# Mutating a minibinder against an Algoriphagus ferredoxin subunit

The starting design was a 74-residue minibinder set against the ferredoxin subunit of 3-phenylpropionate/trans-cinnamate dioxygenase from Algoriphagus. No binder here was made or tested; all structures and binding effects were computed.

Target: MKNFILPFPQTKLHEMFPEKEIRQVDLDGLKVGITRIGDEFFAFESTCPHRMTSLIPGDISEEKEVICPLHSYRFDLKTGAVKAGMCRELEIYPVEIVEEGLKISIPKVSN

Starting design: QPDDVVRLPAFAFRDGDTVIFMTADGRELAFTTRDEVLAEARRTRDPRVRRALLRLAEQFGPDGKIDSDSFRLN

The predicted pose of the binder on its target:
């Protein structure tokens, strides 16, 4: 695993990541979407597996799913499982709140 | 040993037409144009943060505004 630390004071967690809004960050060229639901953070690949559309302008459902804005495909934020649609699972990245900010874990697997 | 930990000197994200830039020492900056980013880079003494700002400036479109494409900054 390669771990990225996004630096910010813990007092700014909710301000920096508003409820159910999707932020995109660049982790050494990898585009990662991040959203917050309550005190939980979820990180995922920013591109919808179906048609390569950005998930960033998408929505977050009450069932903790990210909804692609193009065809309303739905992906579970914990597992990446397809809840609506027919495509591969969404890639999910572990997120941990740490003293320094957020730690996001990216697999080191190359093609 | 934490062999695979990358502590970013800064990171940025888009908030509408504004780019929010956060540094590891807790500075929060907001930019709407490439020229604003370049001006901040000229004032920045920390070489890691300055490089991050210069890379951020490269993500702005030819009109000097943030690209509306899904392609992510920095």

The binder's first strand paired with the target's N-terminal strand through backbone hydrogen bonds to Asn3 and Ile5. Binder Phe11, Phe13 and Met22 covered a largely hydrophobic target patch that included Leu6, Phe8, Met16 and Val25. Binder Asp4, Arg7, Asp15 and Glu28 formed salt bridges with target Lys108, Glu100, Arg23 and Lys12, respectively.

Each variant was built on, and compared with, the running best, initially the starting design. All mutations were in the binder.

## Glu28Lys and Leu73Phe

For the Glu28Lys, Leu73Phe variant, predicted affinity held steady. Loop residue 28 traded its salt bridge with target Lys12 for one with Glu15, plausibly an even exchange, and packed against Met16. Loop residue 73 only grazed the target in either form. Neither mutation was kept.

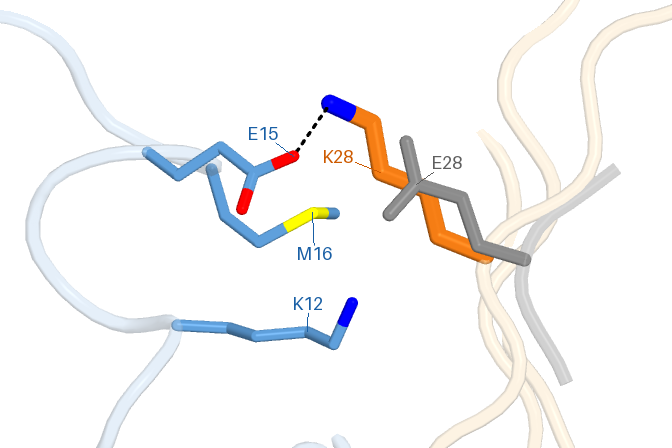
Glu28Lys by target Lys12, Glu15 and Met16, with the old side chain gray, the new one orange and target residues blue. The close-ups each come from a single predicted structure, whose polar contacts are dashed; the discussion ignores those that don't recur across predictions.

## Leu8Glu and Leu73Phe

Leu8Glu with Leu73Phe probably impaired binding, and was dropped. Loop residue Leu8 had hydrogen-bonded to the backbone of target Ile5 and touched Leu6; the variant could not be placed reliably. Since Phe73 had just been tolerated, a charge beside this nonpolar stretch was the likelier cause.

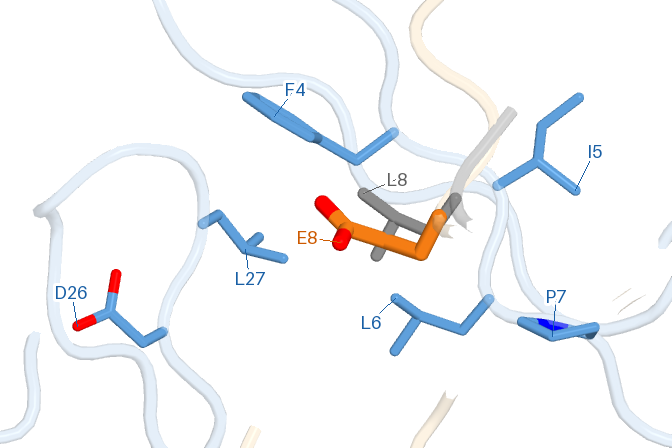
Leu8Glu near target Phe4, Ile5 and Leu6.

## Leu8Ala and Glu28Tyr

Given Leu8Ala and Glu28Tyr, the binder was expected to bind about the same, so neither was kept. Ala8 only brushed target Ile5 and Pro7, and Tyr28 gave up the Lys12 salt bridge. New contacts with target Met16 and Gln24 may have compensated.

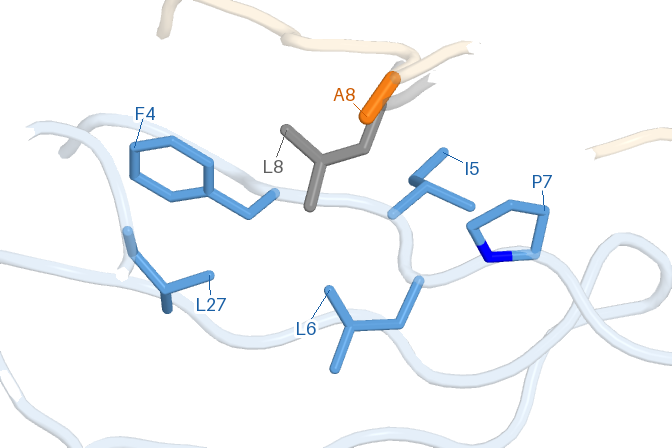
Leu8Ala near target Ile5, Leu6 and Pro7.

## Ile20Pro

For the Ile20Pro variant, the modelled interface bound about as well. In the third strand, proline reached target Met16, which isoleucine had not steadily touched, but binder Phe11 lost target Leu6, Pro7 and Phe8. Gains and losses apparently cancelled, and Ile20 stayed.

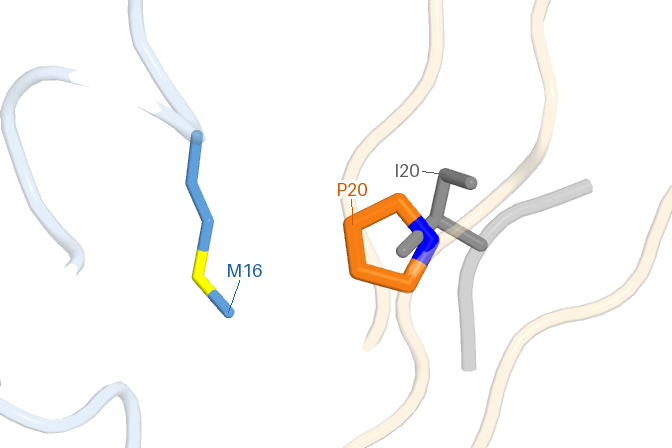
Ile20Pro beside target Met16.

## Phe13Ile and Leu73Val

The prediction for Phe13Ile with Leu73Val was essentially unaltered binding. In the second strand, Ile13 retained target Met16 and Arg23 and added Phe8 and Phe17, while Val73 made no lasting contact. A ring seemed dispensable at position 13, but the pair was not kept.

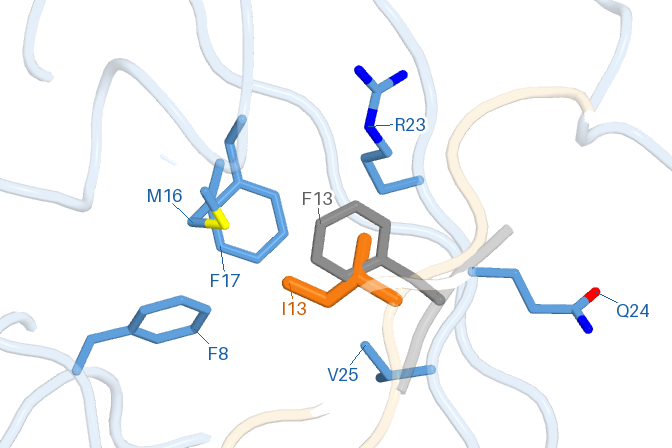
Phe13Ile among target Phe8, Met16, Phe17 and Arg23.

## Lys65Arg

With Lys65Arg in place, the binder was predicted to bind much as before. This loop position preserved its charge and had no steady target contact with either side chain. Lys65 stayed.

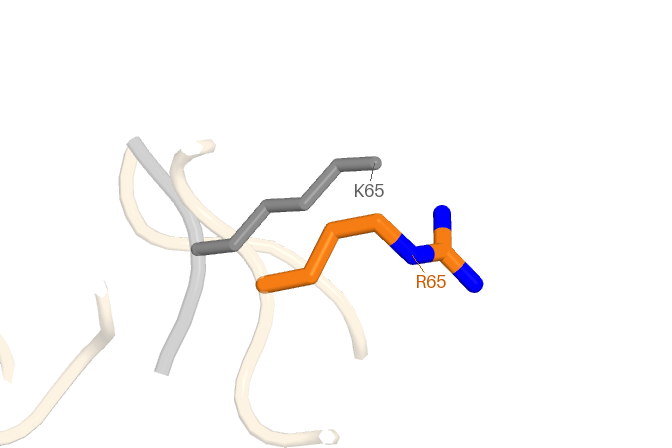
Lys65Arg, with no target residue close enough to draw.

## Phe11Leu and Phe71Ile

For the Phe11Leu, Phe71Ile variant, computed affinity held steady. Second-strand Leu11 kept target Leu6 and Val25 but exchanged Pro7 and Phe8 for Met16, while loop residue 71 left Lys31. The binder shifted and gained contacts with target Phe17 and Gln24, perhaps offsetting the losses. Neither mutation was kept.

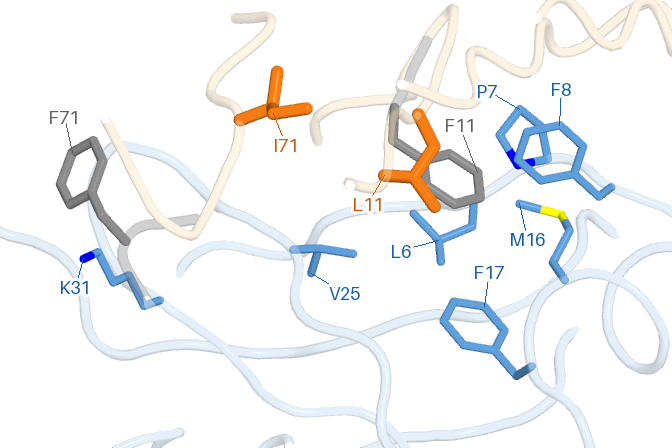
Phe11Leu and Phe71Ile with target Leu6, Phe8, Met16, Val25 and Lys31.

## Phe13Leu and Arg72Glu

Phe13Leu with Arg72Glu probably made little difference to binding, and was set aside. Leu13 held target Met16 and swapped Arg23 for Phe17 and Val25. Loop residue Arg72 had only skimmed target Asp26 and Lys31, so reversing its charge may have sacrificed little.

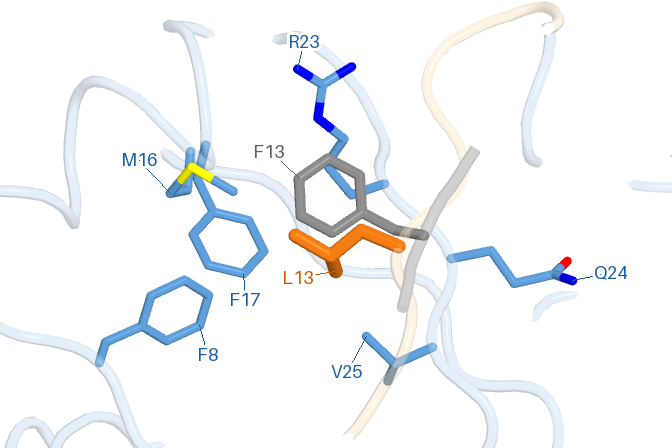
Phe13Leu among target Met16, Phe17, Arg23 and Val25.

## Ala24Leu

Given Ala24Leu, the binder was expected to bind worse, so alanine stayed. This loop residue had rested against target Pro7, and with leucine no reliable binding arrangement emerged. The larger side chain may not have fitted.

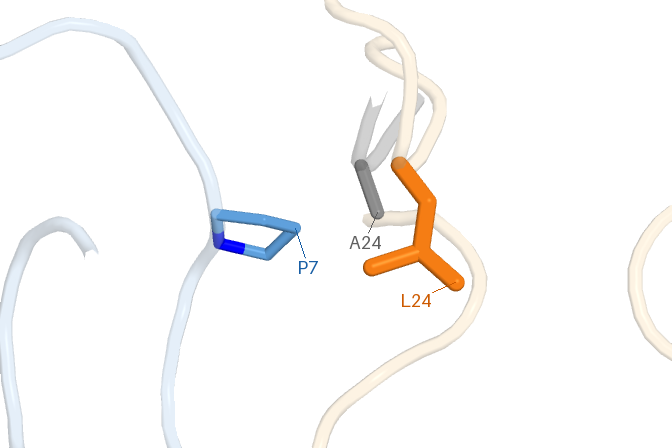
Ala24Leu beside target Pro7.

## Asp3Asn and Phe13Ala

For the Asp3Asn, Phe13Ala variant, the modelled interface bound better, making it the running best. First-strand residue 3 lacked steady contacts in either form, and Ala13 kept target Arg23 but lost Met16. Binder Phe11 gained target Phe17 and binder Met22 gained Phe8 and Lys12, while contacts with Pro7 were lost. Repacking may have helped, but neither mutation could be credited alone.

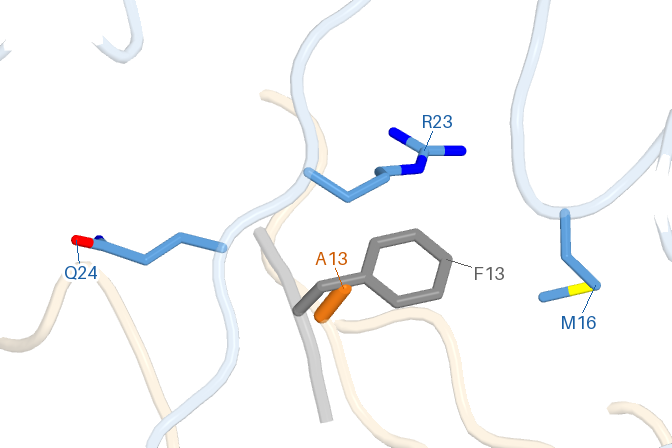
Phe13Ala near target Met16, Arg23 and Gln24.

## Ala13Tyr and Glu28Pro

The prediction for Ala13Tyr with Glu28Pro was improved binding, and both joined the running best. Tyr13 packed against target Met16 and Arg23 and hydrogen-bonded to the Met16 backbone, a combination suited to a hydroxyl-bearing ring. Pro28 also settled against Met16, giving up the Lys12 salt bridge but removing a negative charge near target Glu15. Either mutation could have contributed.

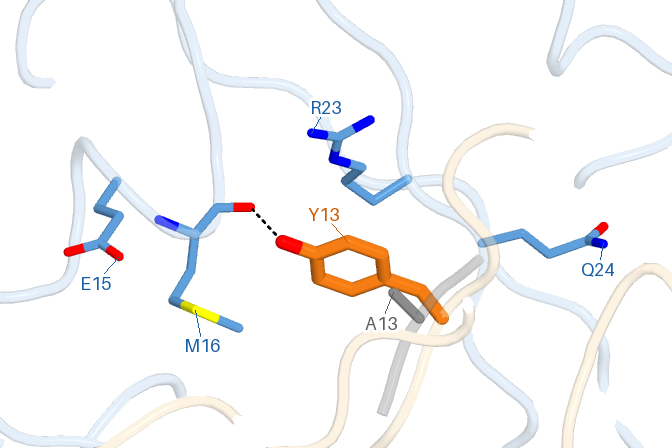
Ala13Tyr near target Glu15, Met16 and Arg23.

## Arg72Lys

With Arg72Lys in place, the binder was predicted to bind far more loosely. Arg72 by now lay against target Asp26, Asp28 and Gly29, whereas lysine made no steady contact. The binder's Tyr13 hydrogen bond and Asp15 salt bridge also disappeared. In this arrangement, unlike the earlier one that tolerated glutamate, arginine's broad guanidinium group seemed important, and it stayed.

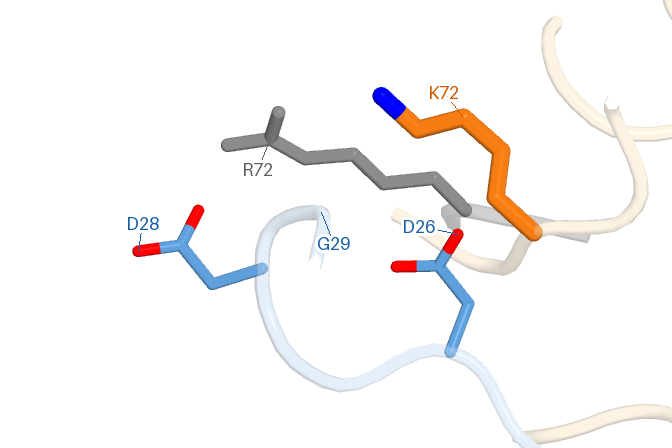
Arg72Lys beside target Asp26, Asp28 and Gly29.

## Asp67Glu

For the Asp67Glu variant, predicted affinity improved, and it became the running best. Neither side chain at this loop position steadily touched the target, so the contacts did not explain the gain.

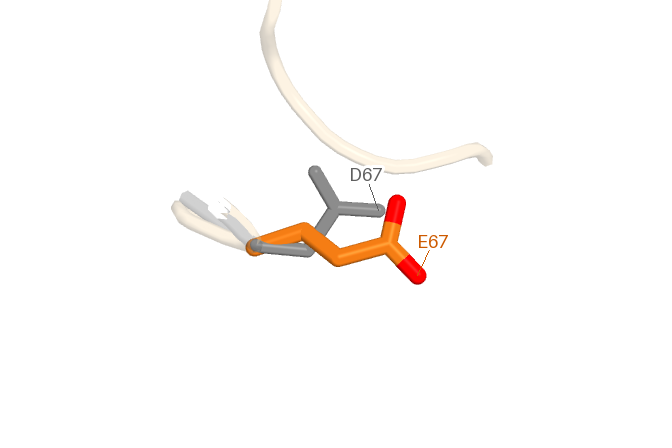
Asp67Glu, with no target residue close enough to draw.

## Tyr13Trp and Ala24Ser

Tyr13Trp with Ala24Ser probably impaired binding, and was dropped. Trp13 kept target Met16 and Arg23 but lost Phe17 and the backbone hydrogen bond, and binder Asp15 lost its salt bridge. Ser24, like alanine, only grazed the target around Pro7. This pointed toward position 13 without isolating it.

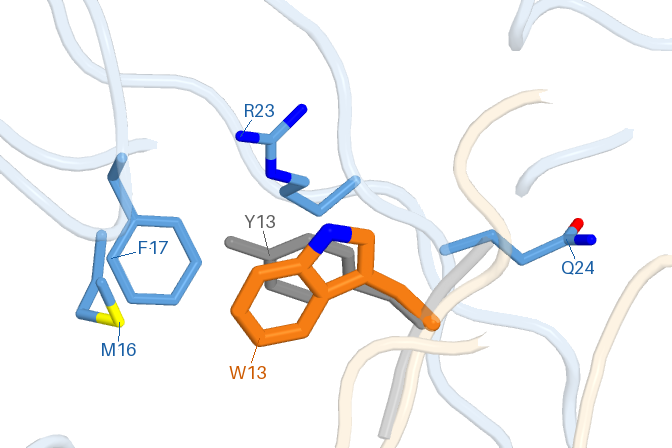
Tyr13Trp near target Met16, Phe17 and Arg23.

## Ala12His and Tyr13Phe

Given Ala12His and Tyr13Phe, the binder was expected to bind far worse, so neither was kept. Second-strand residue 12 brushed target Gln24 and Val25 before and after. Phe13, lacking the hydroxyl, lost the Met16 hydrogen bond along with the Phe17 contact. That suggested a role for the hydroxyl, though histidine could have shared the blame.

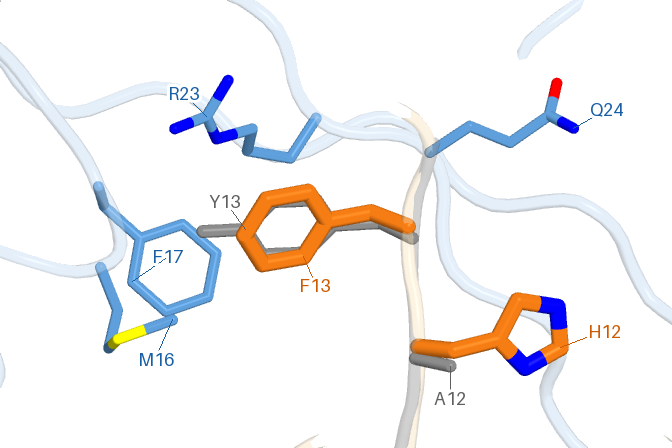
Tyr13Phe and Ala12His with target Met16, Phe17, Arg23 and Gln24.

## Met22Thr and Ala24Ile

For the Met22Thr, Ala24Ile variant, the modelled interface bound far worse, and the pair was dropped. Third-strand Met22 had spanned target Phe8, Lys12 and Met16; the shorter threonine reached only Met16. Ile24 made just a glancing contact with Pro7. Lost reach at 22 and added bulk at 24 were both plausible causes.

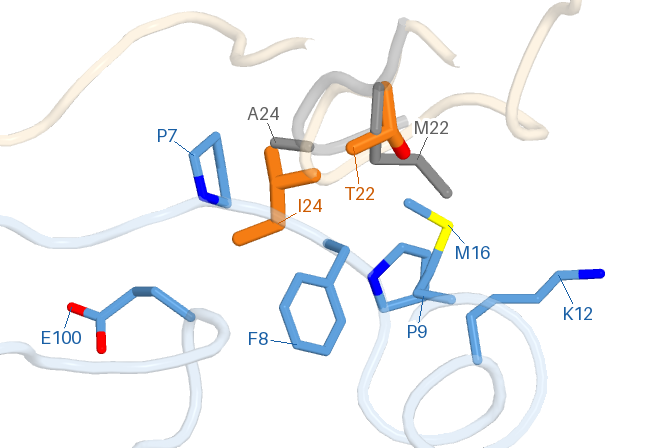
Met22Thr and Ala24Ile with target Pro7, Phe8, Lys12 and Met16.

## Phe11Tyr

The prediction for Phe11Tyr was impaired binding, and phenylalanine stayed. Both rings touched target Leu6, Pro7, Phe8, Met16 and Phe17, though binder Tyr13 lost Phe17. Since leucine had been tolerated earlier, the likely problem was a polar hydroxyl in a hydrophobic site.

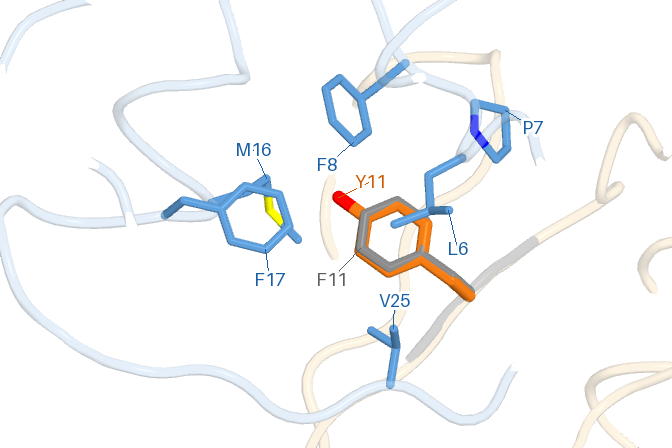
Phe11Tyr among target Leu6, Pro7, Phe8, Met16 and Phe17.

## The final design

The overall best carried Asp3Asn, Phe13Tyr, Glu28Pro and Asp67Glu relative to the start. It was predicted to bind far better, with a confidently modelled interface.

Final design: QPNDVVRLPAFAYRDGDTVIFMTADGRPLAFTTRDEVLAEARRTRDPRVRRALLRLAEQFGPDGKIESDSFRLN

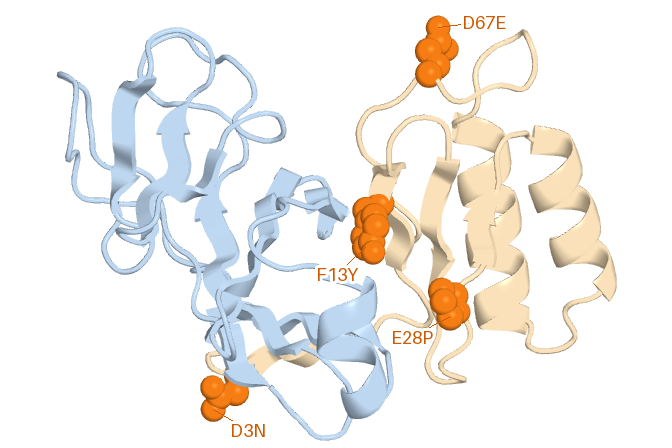
The final complex, with the target pale blue, the binder pale orange and side chains that differ from the start as orange spheres.

## What this target wants

The predictions favored a binder whose residues 4 to 8 paired with the target's N-terminal strand, supported by salt bridges from Asp4 to target Lys108 and Arg7 to target Glu100. That pairing and those bridges were present in both the starting and final designs, but their contributions were not isolated.

Over the target's hydrophobic patch, they favored nonpolar Phe11 and long, flexible Met22, with Pro28 against target Met16. Position 13 accepted several side chains early, but later did best as tyrosine, which could both pack and hydrogen-bond to the Met16 backbone. At the edges, binder Asp15 paired with target Arg23, and Arg72 covered the target's acidic Asp26 to Gly29 stretch. Asn3 and Glu67 accompanied gains without a clear structural reason.

The clearest things to avoid, each tried alone, were a hydroxyl at 11, leucine's bulk at 24 and lysine at 72. Paired mutations also argued, less firmly, against a negative charge at 8, a short side chain at 22 and replacing Tyr13 with another aromatic residue.